# Reshaping a Nanobody Surface Against a Bacilli Terminase

The target was a terminase from Bacilli, possibly only one domain of it. Terminases are best known for packaging viral DNA into phage capsids. The binder was a nanobody, a single antibody domain that reaches its target mostly through three loops: CDR1, CDR2 and CDR3.

Target sequence: MPKETRNVRKQRLKNDLTAQLKRDGKLQSYWNDLVNDYLTFWEIKEKLKIDIERNGAMVIIKNGSQVFRKRNDAVVEMPKISKRMTDILEVLDIKSTIPDGDDEDDDY

Starting nanobody sequence: QVQLQESGGGLVQPGGSLRLSCAASGSSISNFLMGWYRQPPGKQREWVATIDLFGRTYYADSVKGRFAISRDNAKNTVYLQMNDLKPEDTAVYYCNAERGRLNSWGQGTQVTVSS

In silico complex, binder last:
């Protein structure tokens, strides 16, 4: 169930981004490659979130009698992935959470 | 707000090579879609090449295999290596930087391929 739900969400996101590019006249192949990159990073980010939910932000390393903590690798990677996703949206001229005024069209 | 300055243009014989440079100032280009365009005499500006923020390169059919776009983010510079130049490549070459609503152009550099 979660895998198919994620796949449906990914396809809807792809459709939304592609529709925005089409409305903006951004039809050349390098725009679509950026959309595909965004979707790949989005899926990686979803998996990193699950890792953090299951294992926590800090993990315990046991080495013989020594016990110490380090940051979950998923926590270290999350900001890097989020930055690349934001960079792509900025290049595409797409707002991630709030509709841009430019997306509100007078046409019906 | 990024300012772009092209250089490296000039007169070259057919079959020759030139390397164009586009020095950027005001902002880092690392998160910009960078491109080269050209305007042949008496014609509209046409797309030549693009390099995205991940380093993938894209070319117009007329220049594939002869031109190579690259970027050096540490030097804030984009290059266009032009090989096997033809008279049809004669144009003013423009550097372009695009990020969202930002769309900046350089002043251009003349490339003349004389037969």
């Amino acid at each position: 169930m979660p895998k198919e739900t994620r796949n449906v969400r990914k396809q809807r996101l792809k459709n939304d981004l592609t529709a925005q590019l089409k409305r903006d006249g951004k039809l050349q192949s390098y725009w679509n490659d950026l959309v595909n990159d965004y979707l790949t990073f989005w899926e990686i980010k979803e998996k990193l979130k699950i890792d953090i939910e299951r294992n926590g932000a800090m993990v315990i390393i046991k080495n013989g009698s020594q016990v110490f903590r380090k940051r979950n690798d998923a926590v270290v990677e999350m900001p890097k992935i989020s930055k690349r996703m934001t960079d792509i949206l900025e290049v595409l001229d797409i707002k991630s959470t709030i509709p841009d005024g430019d997306d509100e069209d007078d046409d019906y | 707000q990024v300012q772009l300055q092209e250089s490296g243009g000039g007169l070259v014989q057919p079959g020759g090579s030139l390397r164009l440079s586009c020095a950027a100032s005001g902002s880092s280009i690392s998160n910009f879609l960078m491109g080269w365009y050209r305007q042949p005499p008496g014609k509209q500006r046409e797309w030549v090449a693009t390099i995205d923020l991940f380093g993938r390169t894209y070319y117009a059919d007329s220049v594939k295999g002869r031109f190579a776009i690259s970027r050096d983010n540490a030097k804030n510079t984009v290059y266009l290596q032009m090989n096997d130049l033809k008279p049809e490549d004669t144009a003013v070459y423009y550097c372009n930087a695009e990020r969202g609503r930002l769309n900046s152009w350089g002043q251009g550099t003349q490339v003349t391929v004389s037969s």

Residues were numbered sequentially along each chain as shown, not by an antibody scheme. Structures and binding effects alike were computed; nothing here was measured.

## The site

The modelled site was mostly helical. One stretch of the target offered Tyr30, Trp31, Asp33, Leu34, Asp37 and Phe41; another offered Arg84, Asp87, Ile88, Glu90 and Val91. The site was thus greasy in places and strongly acidic in others.

In the starting nanobody, Phe54 of CDR2 sat among target residues Leu34, Asp37, Phe41, Arg84 and Ile88. Nearby, Arg56 paired with the target's Asp37, and Tyr58 met Tyr30 and Asp33. Leu33 of CDR1 lay against Tyr30 and Trp31, while CDR3 ran along Glu90 and Val91. Each trial below changed the running best, which at first was this starting design.

## Trial 1: D52N

Asp52, in CDR2, made only slight contact with the target's Leu34. The substitution kept the side chain's size nearly constant but removed its negative charge.

The D52N mutant was classed, by prediction, as affinity-enhancing, and it became the running best. Asn52 now rested against Leu34, and the binder's Arg56 gained a salt bridge with target Asp33 while keeping the one with Asp37. A likely reason is that an acidic side chain was a poor neighbor for this acidic part of the target.

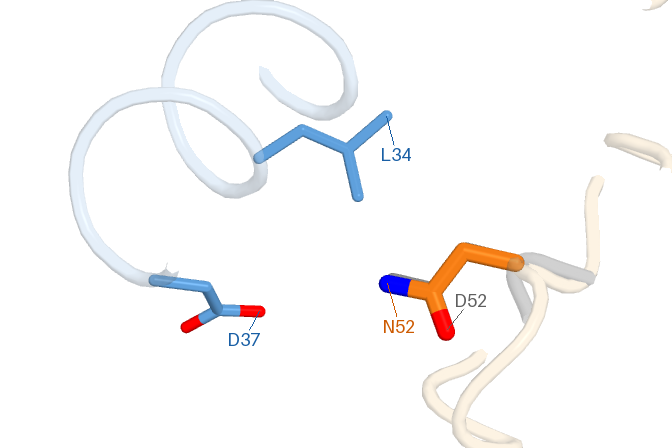
Close-up of D52N with target residues Leu34 and Asp37; the old side chain is gray, the new one orange and the target's residues blue. Here and below, any dashes link polar atoms that lie close in one sampled model; the description keeps to bonds found in a majority of the models.

## Trial 2: T50F/F54Y/R101Y

Thr50 touched the target's Tyr30, Phe54 filled a space beside Phe41, Arg84 and Ile88, and Arg101 of CDR3 formed a salt bridge with Asp93. All three became aromatic residues.

As a result of T50F/F54Y/R101Y, much affinity toward the target was predicted to be lost, and the running best stayed in place. The variant could not be placed reliably on the target, so its new contacts are unknown. Loss of the positive charge facing Asp93 may have contributed, but the three effects cannot be separated.

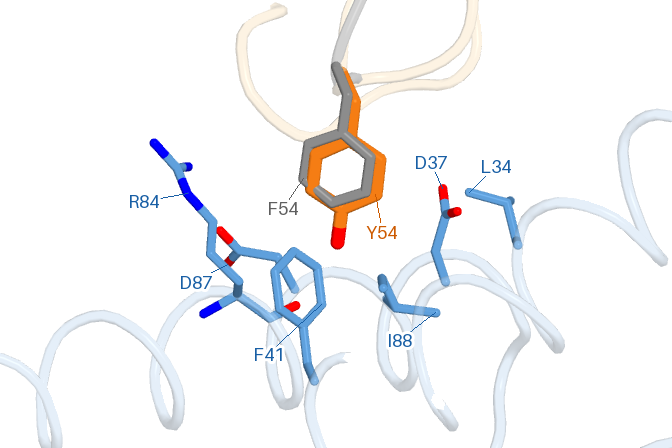
Close-up of F54Y, with the variant laid onto the earlier design's pose, near target residues Leu34, Asp37, Phe41, Arg84, Asp87 and Ile88.

## Trial 3: R56N

Arg56, in CDR2, held salt bridges with two target residues, Asp33 and Asp37. Asparagine is shorter and uncharged.

The predicted binding was weakened relative to the running best, which was kept. Asn56 only grazed Asp37, and the binder's Arg101 also lost its salt bridge with Asp93. The simplest inference is that a neutral side chain could not replace the charge pairing at position 56.

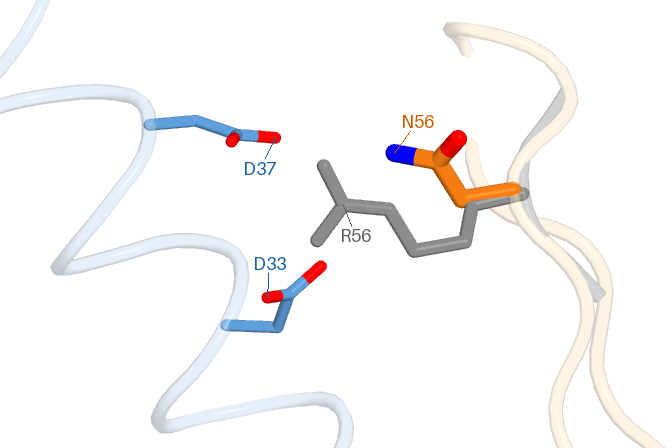
Close-up of R56N with target residues Asp33 and Asp37.

## Trial 4: L53T/R56W/E98K

Leu53 of CDR2 lay against the target's Asp87 and Val91, Arg56 bridged Asp33 and Asp37, and Glu98 of CDR3 sat on Trp31. The substitutions put a small polar residue, a large aromatic one and a reversed charge at these positions.

The triple mutant was classed, by prediction, as strongly affinity-reducing, so none of it was carried forward. No dependable arrangement emerged for the new side chains. R56W removed the charge that had paired with two aspartates, a plausible part of the loss, though the other two changes may have mattered as much.

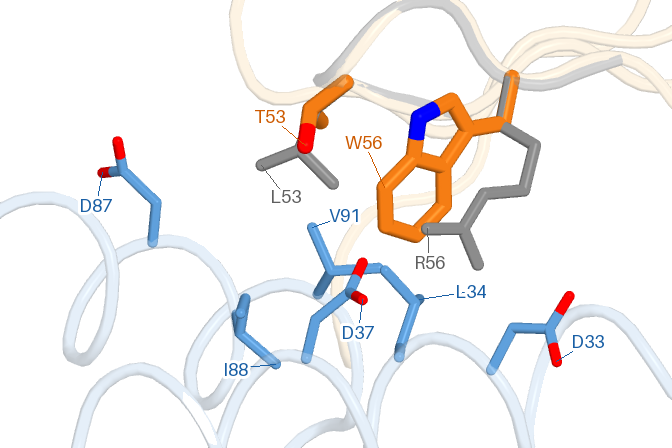
Close-up of R56W and L53T, with the variant laid onto the earlier design's pose, near target residues Asp33, Leu34, Asp37, Asp87, Ile88 and Val91.

## Trial 5: L53Y

This trial changed Leu53 alone, the CDR2 residue resting on the target's Asp87 and Val91. Tyrosine is larger and carries a hydroxyl group.

As a result of L53Y, affinity toward the target was predicted to be lost by a wide margin, and leucine stayed. The model gave no trustworthy position for Tyr53, so contacts cannot explain the result. Perhaps the added bulk was hard to fit where leucine had been.

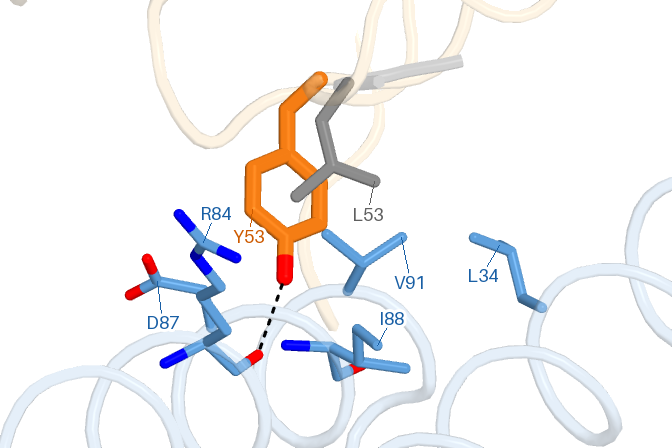
Close-up of L53Y with target residues Leu34, Arg84, Asp87, Ile88 and Val91.

## Trial 6: L33S/T50F/G100S

Leu33 of CDR1 lay against Tyr30 and Trp31 of the target, and Thr50 also touched Tyr30. In CDR3, the backbone of Gly100 hydrogen-bonded with the backbone of Glu90 and Val91.

The predicted binding was far weaker relative to the running best, which was retained. Again the binding arrangement could not be modelled with confidence. L33S gave up greasy surface facing two aromatic residues, one possible cause among three that were not tested apart.

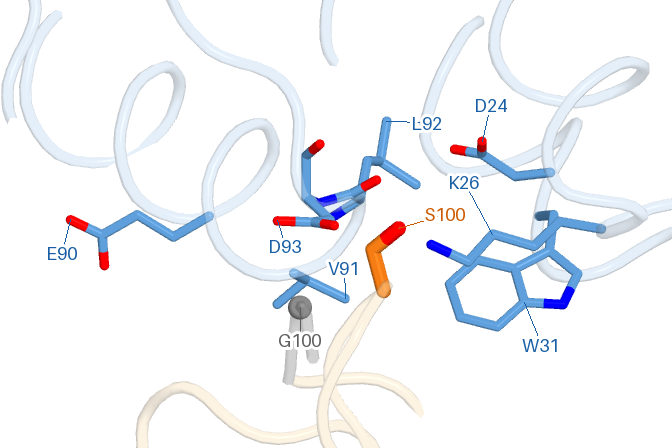
Close-up of G100S, with the variant laid onto the earlier design's pose, near target residues Asp24, Lys26, Trp31, Glu90, Val91, Leu92 and Asp93.

## Trial 7: R99H

Arg99, in CDR3, formed a salt bridge with the target's Glu90 and lay against Val91. Histidine offered a shorter side chain with an aromatic ring.

The R99H mutant was classed, by prediction, as affinity-enhancing, and it was carried forward as the running best. His99 rested on both Glu90 and Val91, but the salt bridge was gone. The contact list therefore does not account for the gain; a compact ring may simply have suited this surface better than a long, flexible chain.

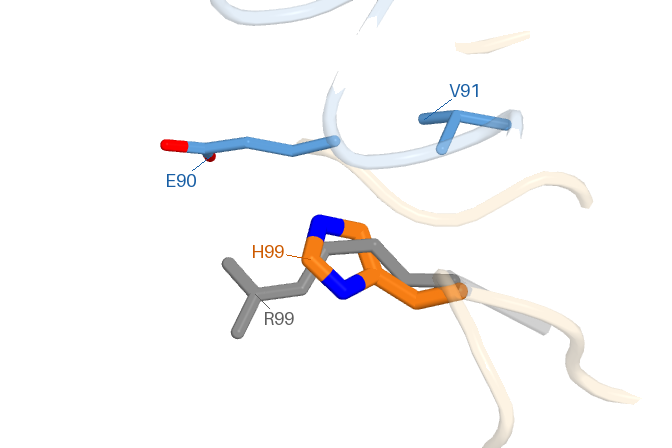
Close-up of R99H with target residues Glu90 and Val91.

## Trial 8: L33V/G55D/Y58F

Leu33 touched the target's Tyr30 and Trp31. Gly55, in CDR2, had no steady contact with the target. Tyr58, also in CDR2, lay against Tyr30 and Asp33 and hydrogen-bonded to Asp33. The set trimmed one side chain, added an acidic one and removed a hydroxyl.

As a result of L33V/G55D/Y58F, affinity toward the target was predicted to be gained, and all three substitutions entered the running best. Val33 and Phe58 kept their predecessors' packing, though the hydrogen bond to Asp33 disappeared, and Asp55 still met nothing steadily. Elsewhere, Leu53 and Phe54 now reached Leu34, and Arg56 also rested on Asp33. The hydrogen bond was evidently dispensable in this combination, but the gain cannot be assigned to any one change.

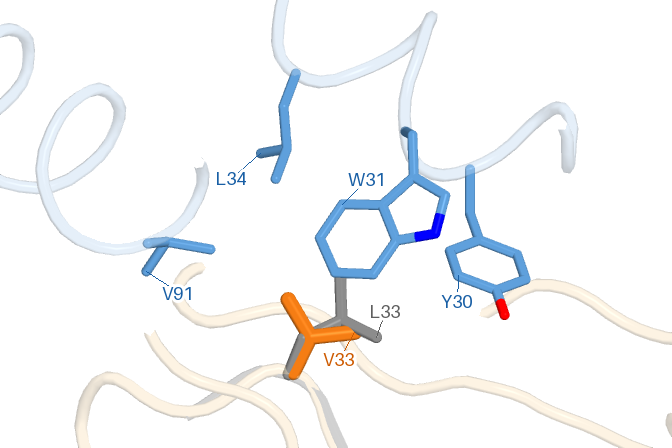
Close-up of L33V, with the old binder laid onto the new pose, near target residues Tyr30, Trp31, Leu34 and Val91.

## Trial 9: N31S/F54I/F58V

Asn31 of CDR1 made marginal contact with the target's Asp87 and Val91. Phe54 sat among Leu34, Phe41, Arg84 and Ile88, and Phe58 covered Tyr30 and Asp33. Two aromatic rings were thus exchanged for smaller aliphatic side chains.

The predicted binding was weakened relative to the running best, which remained unchanged. Ile54 lost Leu34 and Ile88 but met Asp37, while Val58 had only marginal contact with Tyr30 and Asp33. New hydrogen bonds from Asn52 to Asp37 and from Glu98 to Tyr30 did not offset the loss. Reduced aromatic surface is a reasonable explanation, with the shares of the three substitutions unresolved.

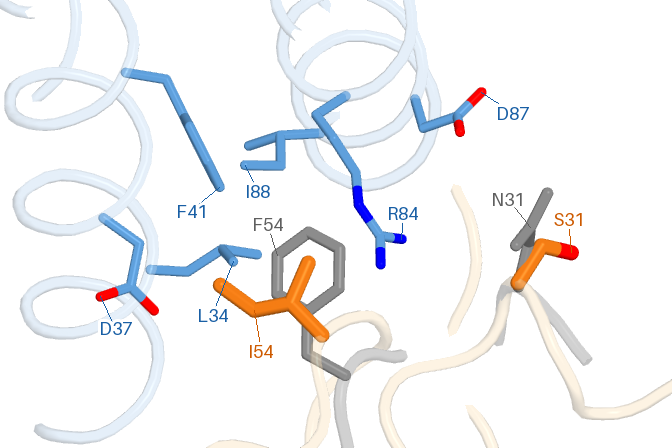
Close-up of F54I and N31S with target residues Leu34, Asp37, Phe41, Arg84, Asp87 and Ile88.

## Trial 10: T57A

Thr57, in CDR2, had no steady contact with the target. Alanine removed its hydroxyl and some of its bulk.

The T57A mutant was classed, by prediction, as affinity-neutral, and threonine was kept. Ala57 made no steady contact either, which fits a side chain lying outside the interface.

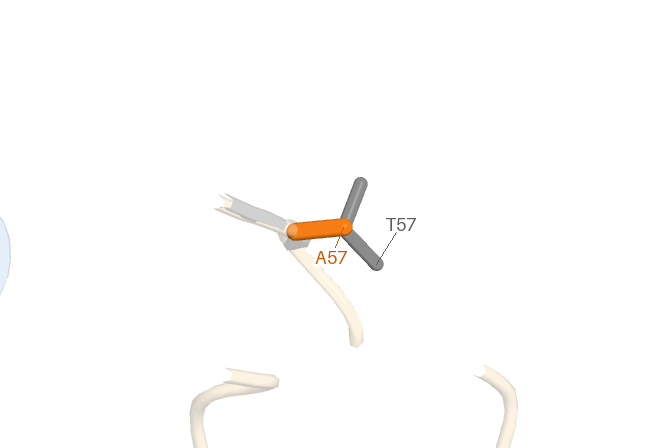
Close-up of T57A; no target residue is close enough to be drawn.

## Trial 11: V33F

Val33, in CDR1, rested on the target's Tyr30 and Trp31. Phenylalanine kept the position greasy but made it much larger.

As a result of V33F, affinity toward the target was predicted to be lost by a large margin, and valine stayed. Phe33 touched more of the target, adding Leu34 and Val91, yet Asn52 lost its packing on Leu34. The larger ring probably crowded its neighbors, so more contact did not mean better predicted binding.

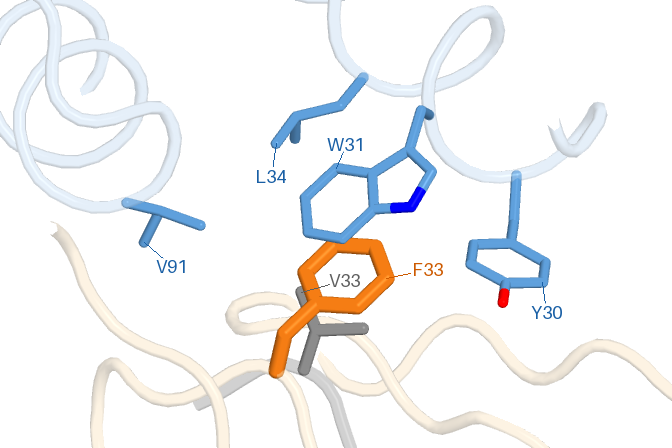
Close-up of V33F with target residues Tyr30, Trp31, Leu34 and Val91.

## Trial 12: F54Y

Phe54 was again set among the target's Leu34, Phe41, Arg84 and Ile88. Tyrosine kept the ring and added a hydroxyl.

The predicted binding was far weaker relative to the running best, and phenylalanine was retained. Tyr54 hydrogen-bonded to the backbone of Arg84 and still touched Arg84 and Ile88, but it lost Leu34 and Phe41. Arg101 also lost its packing on Asp93. A polar group was probably unwelcome in this largely greasy spot, even with a new hydrogen bond.

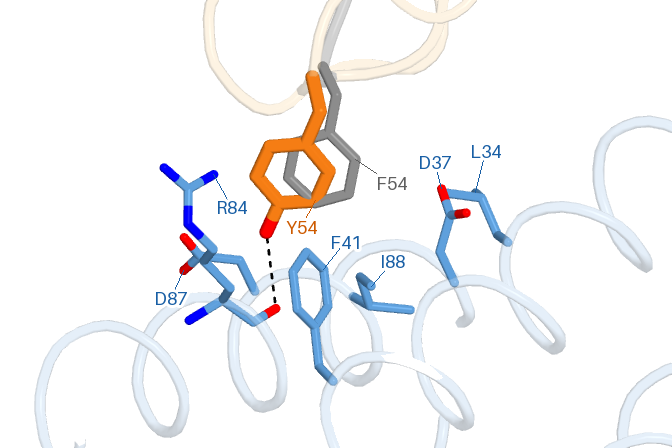
Close-up of F54Y with target residues Leu34, Asp37, Phe41, Arg84, Asp87 and Ile88.

## Trial 13: R56K

Arg56 lay against the target's Asp33 and formed salt bridges with Asp33 and Asp37. Lysine preserved the positive charge on a different side chain.

The R56K mutant was classed, by prediction, as affinity-neutral, and arginine was kept. Lys56 held on to Asp33, by both packing and a salt bridge, but lost the bridge to Asp37. Retaining the positive charge probably mattered more than retaining both partners.

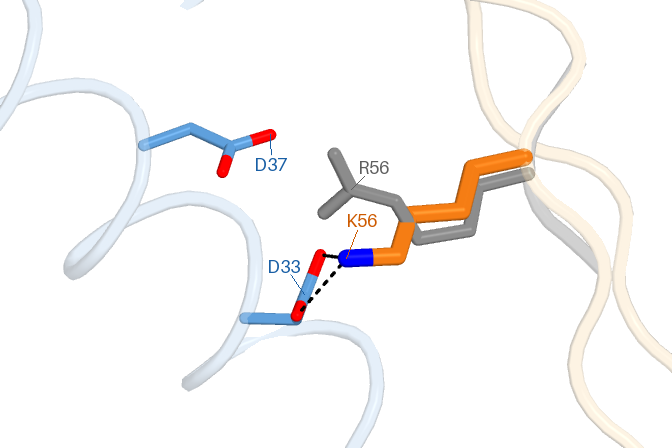
Close-up of R56K with target residues Asp33 and Asp37.

## Trial 14: V33Y

Val33 still rested on the target's Tyr30 and Trp31. Tyrosine brought both a large ring and a hydroxyl.

As a result of V33Y, affinity toward the target was predicted to be lost, again by a large margin, and valine remained. Tyr33 had no reliable modelled position, so its contacts cannot be described. Excess size is the likeliest problem.

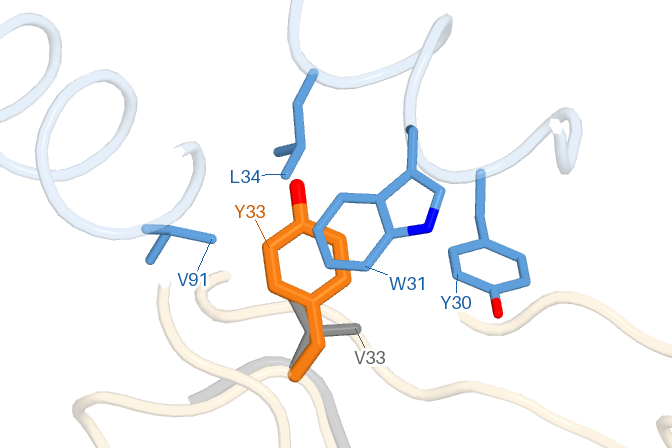
Close-up of V33Y, with the variant laid onto the earlier design's pose, near target residues Tyr30, Trp31, Leu34 and Val91.

## Trial 15: H99M

His99, in CDR3, rested on the target's Glu90 and Val91. Methionine offered a flexible, nonpolar chain in place of the ring.

The predicted binding was weakened relative to the running best, so histidine stayed. Met99 touched the same two residues, which means the contacts do not explain the difference. The loss of the ring or of its polarity may be responsible.

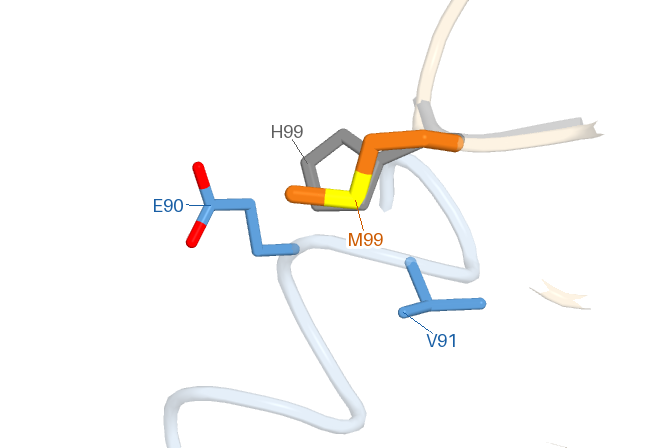
Close-up of H99M with target residues Glu90 and Val91.

## Trial 16: T50S/L53N/F54G

Thr50 touched the target's Tyr30, Leu53 lay against Leu34, Asp87 and Val91, and Phe54 met Leu34, Phe41, Arg84 and Ile88. All three CDR2 side chains were made smaller or more polar.

The triple mutant was classed, by prediction, as strongly affinity-reducing, and it was set aside. Its pose was too uncertain to read new contacts from. F54G removed an entire aromatic side chain, which probably hurt, although the trial did not isolate it.

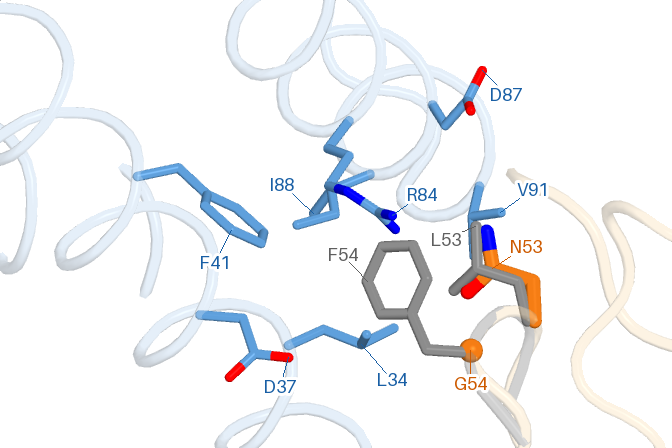
Close-up of F54G and L53N, with the variant laid onto the earlier design's pose, near target residues Leu34, Asp37, Phe41, Arg84, Asp87, Ile88 and Val91.

## Trial 17: T50S/F54I/E98P

Thr50 and Phe54 had the same target contacts as in the previous trial, and Glu98 of CDR3 sat on Trp31. The substitutions trimmed the first, replaced the ring of the second and put a rigid proline at the third.

As a result of T50S/F54I/E98P, much affinity toward the target was predicted to be lost, and the running best was unchanged. The model offered no dependable view of the altered interface. Proline may have disturbed the shape of CDR3, but the other two changes could also have contributed.

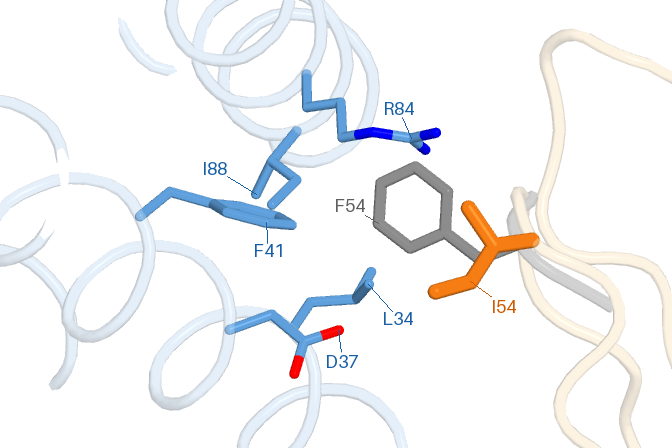
Close-up of F54I, with the variant laid onto the earlier design's pose, near target residues Leu34, Asp37, Phe41, Arg84 and Ile88.

## Trial 18: F58V

Phe58, in CDR2, covered the target's Tyr30 and Asp33. Valine was tested here on its own.

The predicted binding was weakened relative to the running best, and phenylalanine was kept. Val58 still touched Tyr30 but no longer Asp33, and Arg56 lost its salt bridge with Asp33. The smaller side chain probably covered too little of the target.

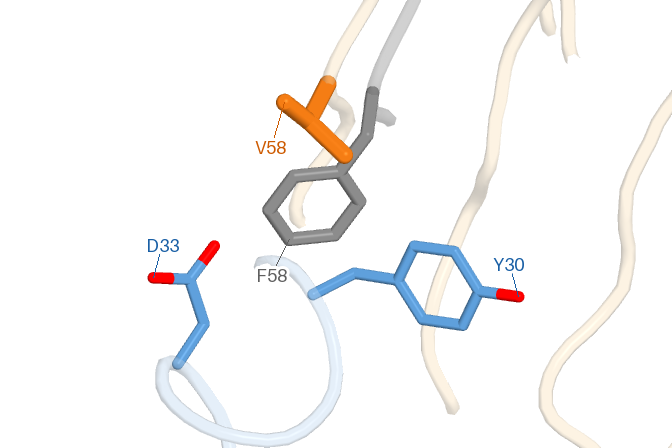
Close-up of F58V with target residues Tyr30 and Asp33.

## The final design

The overall best was the design from Trial 8, carrying D52N, R99H, L33V, G55D and Y58F. Its predicted binding was far better than that of the starting nanobody, though its modelled interface was only moderately confident.

Final nanobody sequence: QVQLQESGGGLVQPGGSLRLSCAASGSSISNFVMGWYRQPPGKQREWVATINLFDRTFYADSVKGRFAISRDNAKNTVYLQMNDLKPEDTAVYYCNAEHGRLNSWGQGTQVTVSS

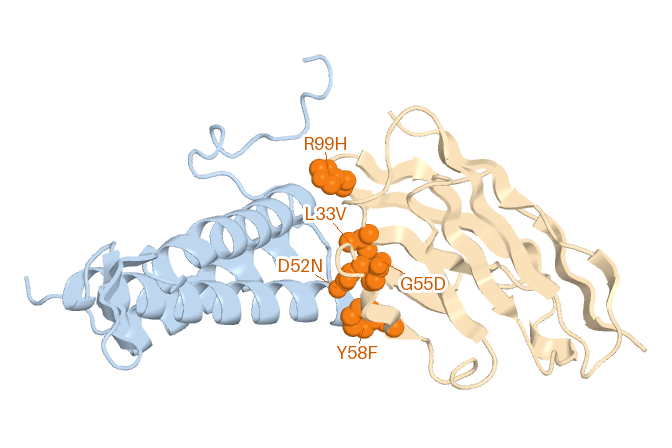
The whole final complex, with the target pale blue, the binder pale orange and the side chains that differ from the start shown as orange spheres.

## What this target wants from a binder

The predictions favor a greasy CDR2 center flanked by positive charge. Position 54 carries much of the interface and favors phenylalanine: tyrosine alone was far worse, and isoleucine and glycine appeared only in losing combinations. Position 53 favors leucine over tyrosine, with threonine and asparagine doubtful because they were tested only alongside other changes.

Position 56 needs a positive charge to face the target's Asp33 and Asp37. Arginine and lysine were predicted to perform about equally, and asparagine worse. At position 52, neutral asparagine was preferred to aspartate, so extra negative charge beside those acidic residues is best avoided.

Position 33 favors a small greasy side chain against Tyr30 and Trp31. Valine arrived in a winning combination, and both large aromatic replacements were far worse. Position 58 favors phenylalanine over valine; its advantage over tyrosine was never isolated.

In CDR3, position 99 favors histidine over arginine or methionine, for reasons the contacts leave open. Keeping Gly100, with its backbone hydrogen bonds to Glu90 and Val91, and Arg101, facing Asp93, is the cautious choice, as is keeping Thr50 and Glu98. Changes at these four were tested only in losing combinations. Position 57 appears free to vary, at least to alanine, while the effect of G55D remains unknown.

The broader lesson is that added contacts or hydrogen bonds did not guarantee better predicted binding. Side chains that matched the site's size, greasiness and charge were favored more consistently.